# Design review: a minibinder for YhcF

The target is YhcF, a GntR-family DNA-binding transcriptional regulator from Bacillota.

Target sequence, possibly a single domain: MLTFQDLQLNNKMPVYMQIALYVKRRILLRWAVSGDKLPSRRDIAMQLNINPNTVQKAFKLMEDEGYVRTSSTTGSMIYLDDEIYGRIESELTKEMVAAFIAEAKEANLSFKKTVELITELWE

Starting binder: MTEKEALKILKYLVEKYLLKGNKKEFRKEIKKEFKNGEDFKTAAKASNKELLKGKIPEDEIEFHIEYAGKQDYTNEEAIDEYIDFIEDFYLNQ

Modelled complex:
Amino acid sequence: MLTFQDLQLNNKMPVYMQIALYVKRRILLRWAVSGDKLPSRRDIAMQLNINPNTVQKAFKLMEDEGYVRTSSTTGSMIYLDDEIYGRIESELTKEMVAAFIAEAKEANLSFKKTVELITELWE
Amino acid sequence: MTEKEALKILKYLVEKYLLKGNKKEFRKEIKKEFKNGEDFKTAAKASNKELLKGKIPEDEIEFHIEYAGKQDYTNEEAIDEYIDFIEDFYLNQ
């Protein structure tokens, strides 16, 4: 079962988006796999000390994005295939690289120098 | 007021304002119709029971109803959270 104990909420984005992003990150890292159960809305709401309707909004977003499925009898679970995983991977990695590139350009870092630094620091 | 009356008023306001794109007027009118904390509490409990039925497990619905029943609807923050739930349900379905 996926856990939310490592999620630290902030005021920089809506809480329901932070919940969904947390789940996507665990999927990206292979820490959540297809068939893994999500905790109940009650458990998440109690653990994060938030309104259960905020948790429901997060689950609706994740269902709409395609990687969570909910049964009215068994609750919610992760649903993945290669296409869904690839879409999540592409979204999260492109967002990370785009943010890095924006900062690099603000600092007047050239493409050549950026590649040199990446090569040097990767290890 | 009764749960049935609260849901009837809510559906009317949703159809007249919220689903017509008049979100700001919806918020104004719902606060006008549910003037006291007991009316809001009745509406909040009934809404969670009705709108979540068949969508999530029954024991989870019961928790949503209990949470709604524990809020103080003389508090503007609690009222706004209820209205947010209604807007999210109808606009993101």

All structures here are modelled, and every effect on binding is a prediction rather than a measurement.

## Trial 1: Asn48 and Leu52

The binder's third helix changes asparagine 48 to aspartate and leucine 52 to valine. Asn48 hydrogen-bonds to target Asn53, and Leu52 rests against target Gln56.

Should the binder carry both mutations, its predicted affinity falls, so the starting design remains the running best. No reliable pose emerges. The added charge or valine's shorter reach could be responsible.

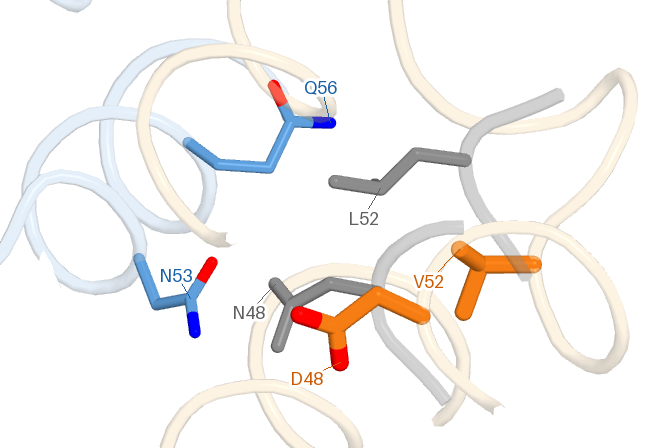
Asparagine 48 to aspartate and leucine 52 to valine, overlaid on the earlier pose near target Asn53 and Gln56, with old side chains gray, new ones orange and target residues blue. In every panel, a dashed line is a polar contact in that particular model; the text follows the consensus of the predictions, so the two can differ.

## Trial 2: Leu52, Ile56 and Glu60

This trial changes leucine 52 to asparagine, isoleucine 56 to threonine and glutamate 60 to arginine. Leu52 touches target Gln56, and Ile56, in a loop, touches target Arg41. Glu60, on the fourth helix, lies against target Ser40 and Arg41, forming a salt bridge with Arg41 and a hydrogen bond to its backbone.

The variant is expected to bind more weakly than the running best and is dropped. Its placement is uncertain, but a positive charge facing target Arg41 is a plausible cause.

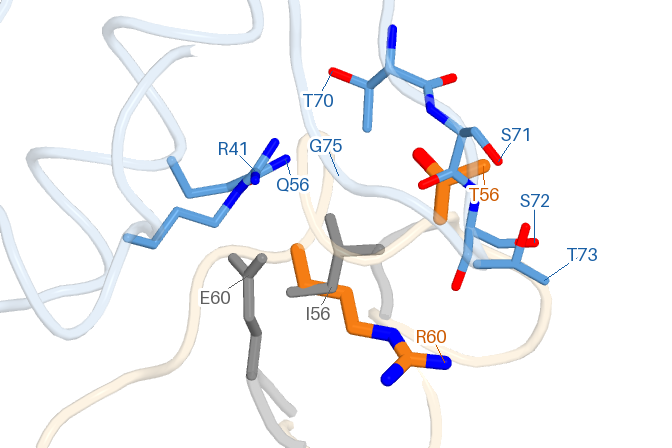
Glutamate 60 to arginine and isoleucine 56 to threonine, overlaid on the earlier pose near target Arg41, Gln56 and Ser72.

## Trial 3: Pro57, Tyr67 and Glu81

The mutations are proline 57 to aspartate, tyrosine 67 to methionine and glutamate 81 to aspartate. Pro57 meets target loop residues Ser72 and Gly75, Tyr67 covers target Asn51 and Pro52, and Glu81 hydrogen-bonds to target Asn51.

The predicted verdict is an impaired binder, which is set aside. It has no dependable pose. Losing proline's rigidity or tyrosine's flat ring may matter.

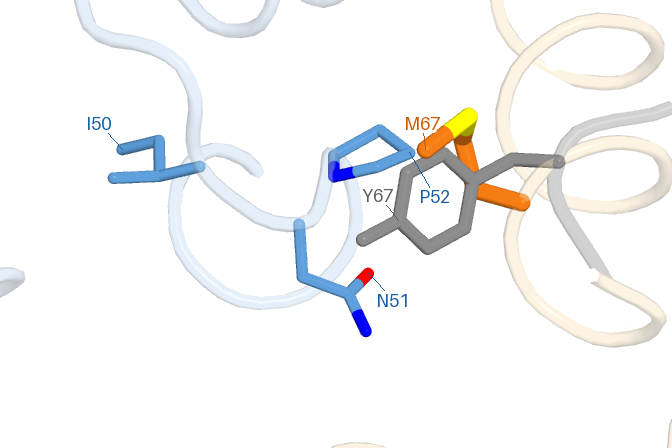
Tyrosine 67 to methionine, overlaid on the earlier pose near target Asn51 and Pro52.

## Trial 4: Lys55, Ile56 and Glu60

The binder changes lysine 55 to phenylalanine, isoleucine 56 to lysine and glutamate 60 to alanine. Lys55 only grazes target Thr70 and Ser72, while Ile56 and Glu60 both engage target Arg41.

The thing to know is that this set weakens the modelled interaction and is discarded. No convincing complex forms. Removing an acid and adding a lysine beside target Arg41 probably makes that patch repulsive.

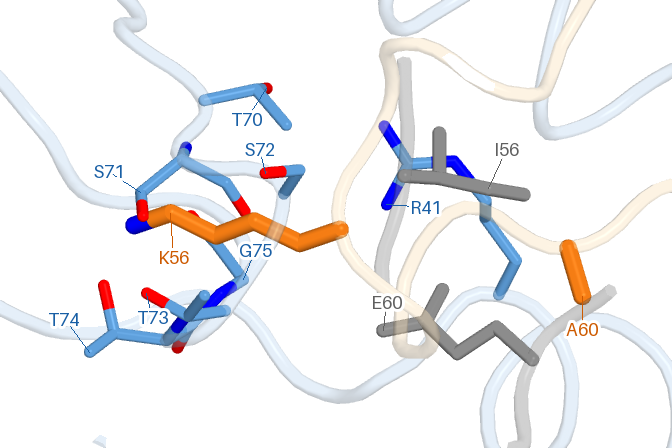
Glutamate 60 to alanine and isoleucine 56 to lysine, overlaid on the earlier pose near target Arg41, Thr70 and Ser72.

## Trial 5: Glu60 and Asp88

Here the mutations are glutamate 60 to leucine and, on the fifth helix, aspartate 88 to leucine. These acids form salt bridges with target Arg41 and Lys57, respectively.

For predicted binding, the pair is detrimental and is not kept. The pose is unresolved. Leucine cannot pair with a charge, which suggests that at least one bridge matters.

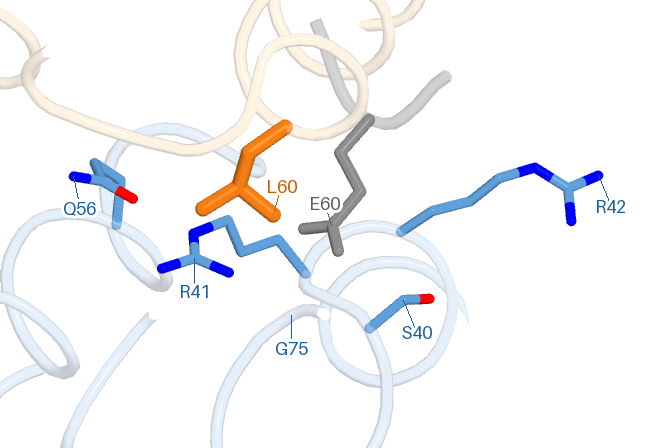
Glutamate 60 to leucine, overlaid on the earlier pose near target Ser40, Arg41 and Arg42.

## Trial 6: Lys55, Ile56 and Phe85

This trial changes lysine 55 to arginine, isoleucine 56 to alanine and phenylalanine 85 to leucine. Lys55 brushes target Thr70 and Ser72, Ile56 leans on target Arg41, and Phe85 sits against target Asn53.

The computed change in binding is a decrease, so the running best stands. The variant docks without confidence, perhaps because smaller side chains at 56 and 85 leave gaps.

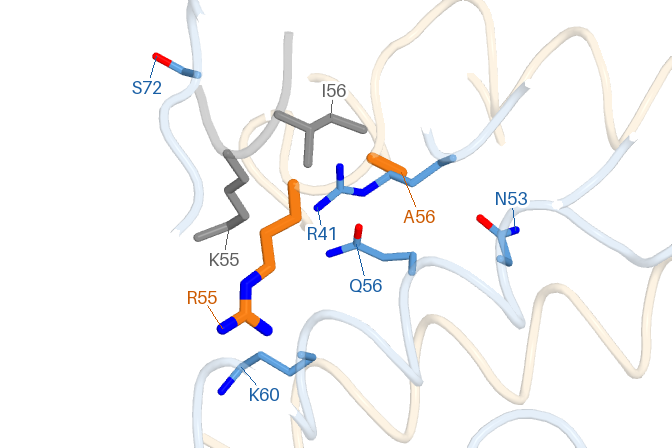
Isoleucine 56 to alanine and lysine 55 to arginine, overlaid on the earlier pose near target Arg41, Gln56 and Ser72.

## Trial 7: Phe63 and Phe85

The mutations are phenylalanine 63 to tyrosine and phenylalanine 85 to isoleucine. Phe63 lies against target Arg42 and Pro52, and Phe85 against target Asn53.

With these mutations, affinity is predicted to fall, and neither is retained. No trustworthy pose is available. The added hydroxyl may fit poorly, or isoleucine may be an inadequate substitute for a ring.

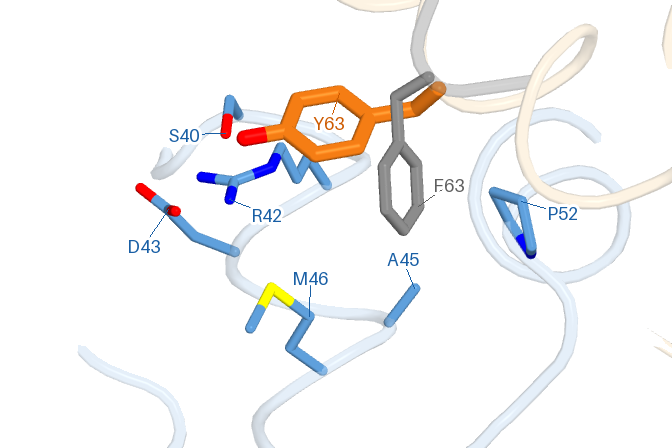
Phenylalanine 63 to tyrosine, overlaid on the earlier pose near target Arg42 and Pro52.

## Trial 8: His64

The only mutation is histidine 64 to phenylalanine, on the fourth helix. His64 contacts target Pro52 and Asn53 and hydrogen-bonds to the latter.

This variant is expected to bind more strongly and becomes the running best. Phe64 keeps both neighbours and also reaches target Arg41 and Gln56. Target Asn53 loses its hydrogen bonds from binder positions 64 and 48, so broader nonpolar packing apparently outweighs them.

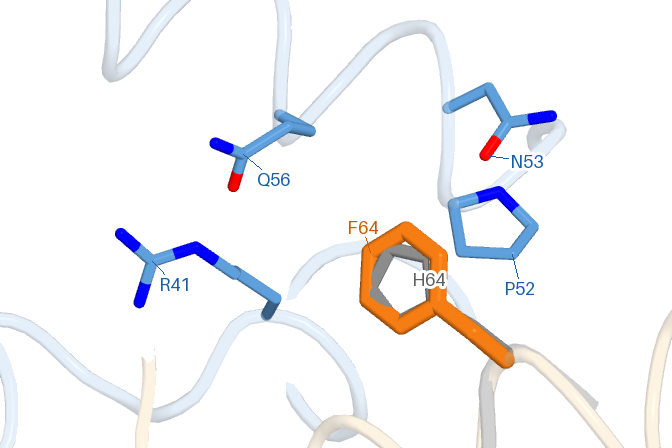
Histidine 64 to phenylalanine among target Arg41, Pro52, Asn53 and Gln56.

## Trial 9: Asn48 and Ile61

The binder changes asparagine 48 to histidine and isoleucine 61 to glutamate. Asn48 now only skims target Asn53, and Ile61 has no persistent target contact.

The predicted verdict is an improved binder, and both mutations carry forward. His48 hydrogen-bonds to target Asn53, while Glu61 stays clear of the target. Binder Tyr67 gains a hydrogen bond to target Asn51, and Phe64 leaves target Asn53. Histidine's longer reach may explain the gain, though it is not tested alone.

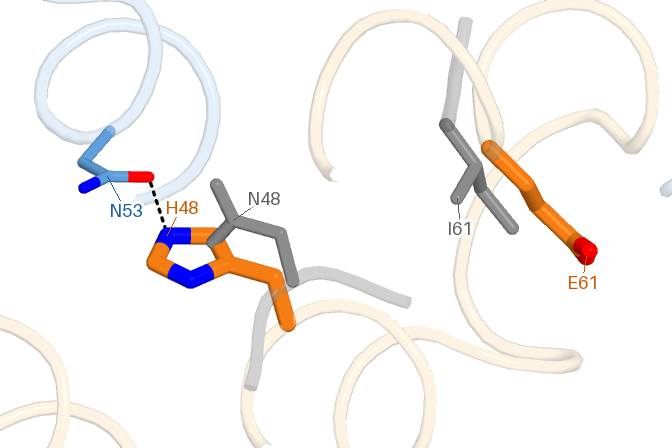
Asparagine 48 to histidine and isoleucine 61 to glutamate, shown with target Asn53.

## Trial 10: Phe64 and Glu81

This trial changes phenylalanine 64 to leucine and glutamate 81 to lysine. Phe64 nestles among target Arg41, Pro52 and Gln56, and Glu81 hydrogen-bonds to target Asn51.

The pair greatly weakens the modelled interaction and is dropped. No credible pose remains. Leucine may underfill the ring's space, and the charge reversal may disfavor an already basic target surface.

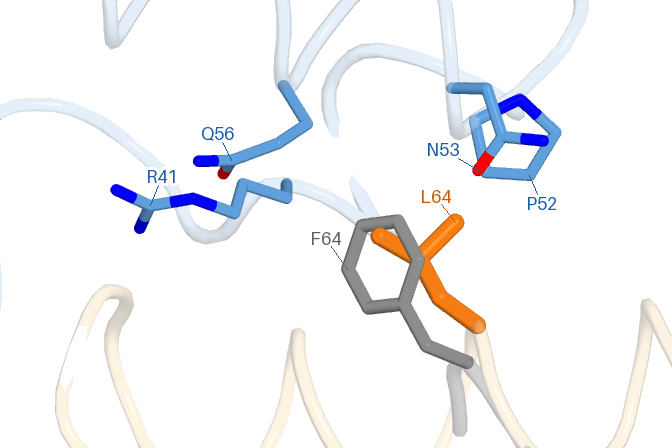
Phenylalanine 64 to leucine, overlaid on the earlier pose among target Arg41, Pro52, Asn53 and Gln56.

## Trial 11: Lys35 and Leu51

The mutations are lysine 35 to proline, in a loop, and leucine 51 to phenylalanine, in the third helix. Neither original residue touches the target consistently.

For predicted binding, the pair is beneficial and joins the running best. The new residues also stay off the target, so contacts do not explain the gain. A stiffer loop or better internal packing is possible.

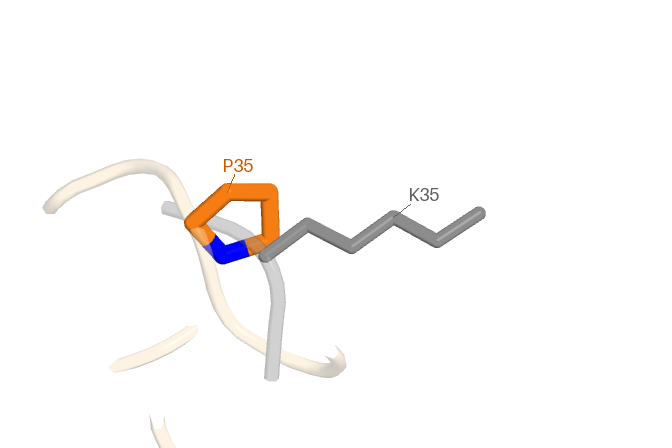
Lysine 35 to proline, with no target residue near enough to draw.

## Trial 12: Phe63, Tyr67 and Phe85

The binder changes phenylalanine 63 to asparagine, tyrosine 67 to leucine and phenylalanine 85 to tryptophan. Phe63 contacts target Arg42 and Pro52, and Phe85 contacts target Asn53. Tyr67 covers target Asn51 and Pro52, hydrogen-bonding to Asn51.

Computed binding shows a large decrease, and the set is discarded. The binder cannot be placed reliably. Removing the rings around target Pro52 probably costs packing, and tryptophan may crowd target Asn53.

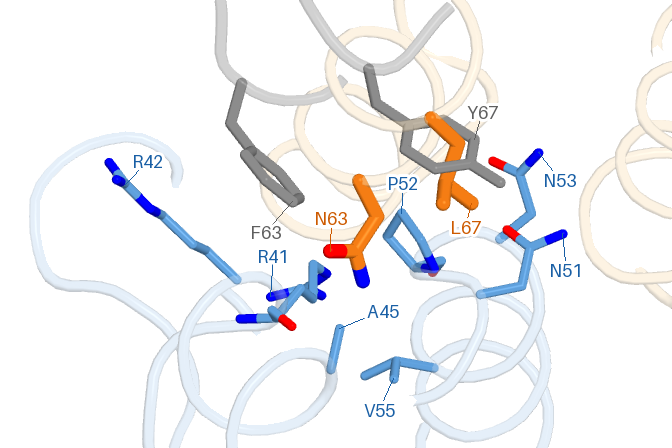
Tyrosine 67 to leucine and phenylalanine 63 to asparagine, overlaid on the earlier pose near target Arg42, Asn51 and Pro52.

## Trial 13: Gly69 and Thr74

This trial changes glycine 69 to alanine, in the fourth helix, and threonine 74 to serine, in the following loop. Neither has a lasting target contact.

Should the binder carry both, its predicted affinity falls sharply, so the running best is unchanged. Both positions remain off the target. Elsewhere, binder Glu58 loses its packing and backbone hydrogen bond with target Ser72. Binder Pro57 trades target Thr70 for Ser72, and Ile56 picks up Thr70. The effect seems indirect, and the contacts do not identify the responsible mutation.

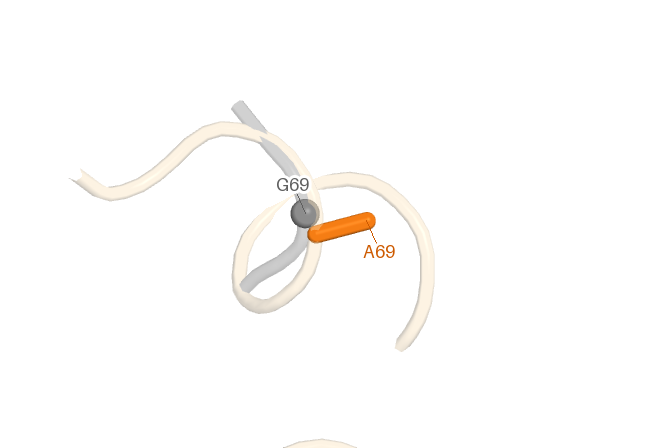
Glycine 69 to alanine, with no target residue within drawing range.

## Trial 14: Pro57, Glu60 and Phe64

The mutations are proline 57 to serine, glutamate 60 to aspartate and phenylalanine 64 to leucine. Pro57 now rests on target Thr70 and Gly75, Glu60 grips target Ser40 and Arg41, and Phe64 touches target Arg41, Pro52 and Gln56.

The variant is expected to bind far more weakly than the running best and is set aside. The pose shifts. Asp60 preserves glutamate's contacts, but Leu64 misses target Arg41 and Ser57 only grazes target Ser71 and Ser72. Binder His48 and Glu58 lose their hydrogen bonds, and Leu52 leaves target Gln56. Keeping the salt bridge is apparently insufficient when the surrounding packing loosens.

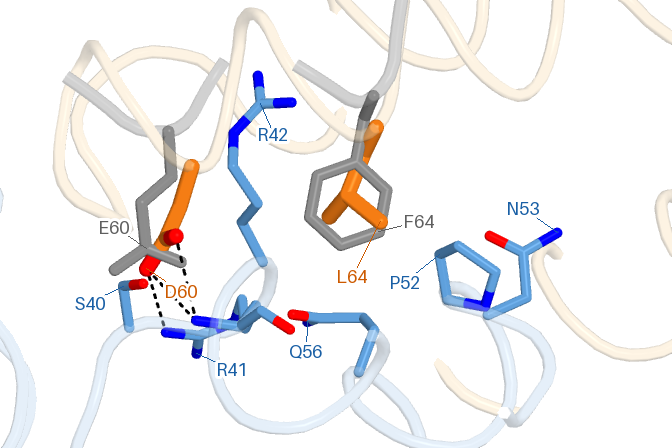
Glutamate 60 to aspartate and phenylalanine 64 to leucine near target Arg41, Pro52 and Gln56.

## Trial 15: Leu52, Ile56 and Glu60

The binder changes leucine 52 to isoleucine, isoleucine 56 to valine and glutamate 60 to glutamine. Leu52 meets target Gln56, while Ile56 contacts target Arg41 and Glu60 forms the salt bridge with it.

The predicted verdict is a severely impaired binder, which is not kept. Although the mutations look conservative, no clear pose survives. Glutamine has glutamate's shape without its charge, making the lost bridge a likely contributor.

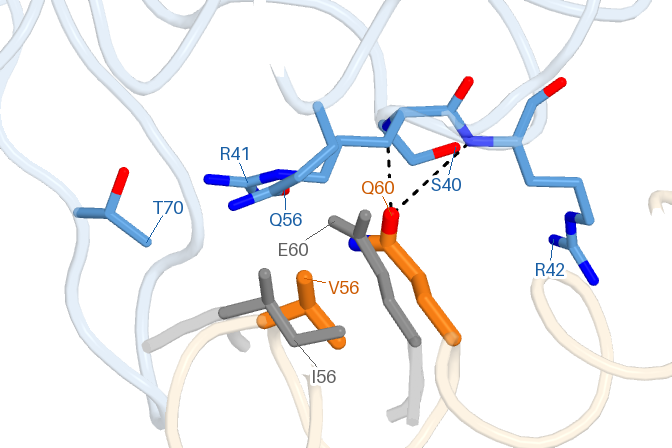
Glutamate 60 to glutamine and isoleucine 56 to valine near target Arg41, Arg42 and Gln56.

## Trial 16: Tyr67, Gly69 and Tyr82

This trial changes tyrosine 67 to phenylalanine, glycine 69 to alanine and tyrosine 82 to phenylalanine. Tyr67 lies over target Asn51 and Pro52 and hydrogen-bonds to Asn51. The other two make no regular target contact.

The set strengthens the modelled interaction and becomes the running best. Phe67 retains the packing without the hydrogen bond, suggesting that the ring is what matters. Ala69 and Phe82 stay off the target. Binder Ile56 replaces Leu52 against target Gln56, Pro57 reaches target Arg41, and Glu60 gains a hydrogen bond to the backbone of target Arg42.

No single mutation can be credited. Since Ala69 is tolerated here, the loss in trial 13 may stem from Ser74 or from that combination.

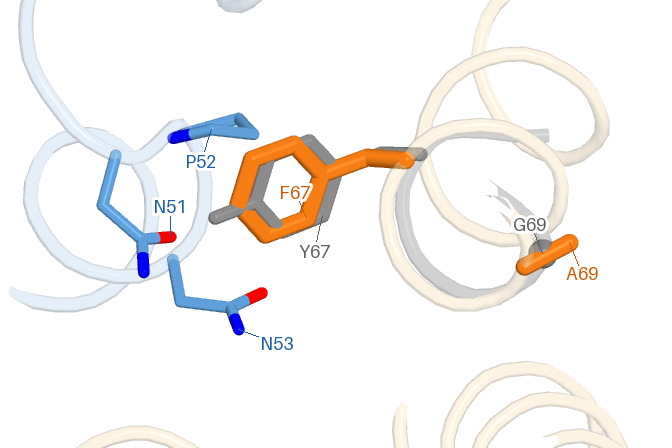
Tyrosine 67 to phenylalanine and glycine 69 to alanine, shown with target Asn51, Pro52 and Asn53.

## Trial 17: Glu81

The mutation is glutamate 81 to aspartate, on the fifth helix. Glu81 by now makes only glancing contact with target Asn51.

For predicted binding, it is roughly neutral, and the running best keeps glutamate. Asp81 is just as peripheral, which probably explains why a shorter acid makes little difference.

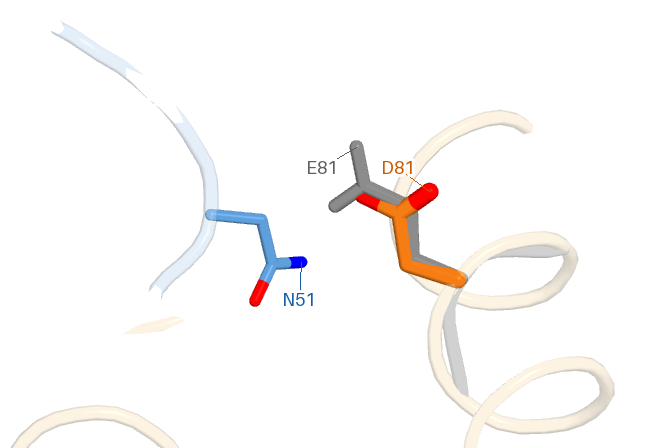
Glutamate 81 to aspartate beside target Asn51.

## The final design and what the target favors

The best design overall comes from trial 16 and includes the mutations from trials 8, 9 and 11. It has a confidently modelled interface and is predicted to bind far better than the starting design.

Final binder: MTEKEALKILKYLVEKYLLKGNKKEFRKEIKKEFPNGEDFKTAAKASHKEFLKGKIPEDEEEFFIEFAAKQDYTNEEAIDEFIDFIEDFYLNQ

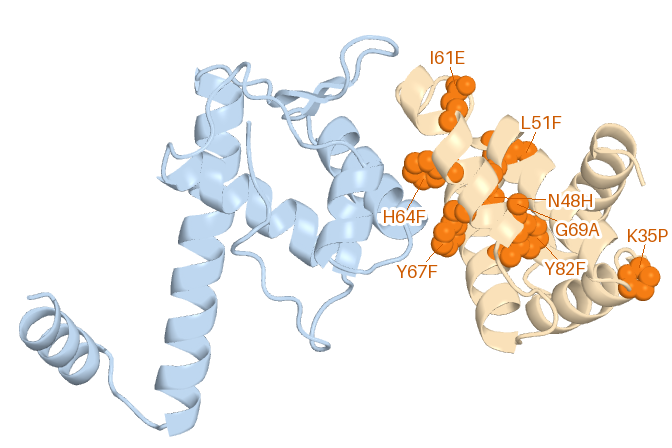
The final complex, with the target pale blue, the binder pale orange and side chains that differ from the start as orange spheres.

The predictions favor aromatic rings at binder positions 63, 64 and 67, gathered around target Pro52. Phenylalanine at 64, which also reaches target Arg41 and Gln56, is the only gain isolated to one mutation. Binder Phe85 adds packing against target Asn53, and Phe89 against target Gln56 and Lys57.

They also favor acids opposite the target's basic residues: binder Glu60 for Arg41 and the nearby backbone, and binder Asp88 for Lys57. Binder His48 supplies a hydrogen bond to target Asn53. Nonpolar Ile56 and rigid Pro57 fit against target Arg41, next to the backbone hydrogen bond between binder Glu58 and target Ser72. Position 81 accepts either acid in the final design.

The predictions disfavor removing or reversing the charge at 60, shrinking or adding polarity at 56 and 57, and replacing the interface rings with aliphatic side chains. These warnings come from combined mutations, so each is provisional. Positions away from the target also need care, since changes there move predicted binding in both directions.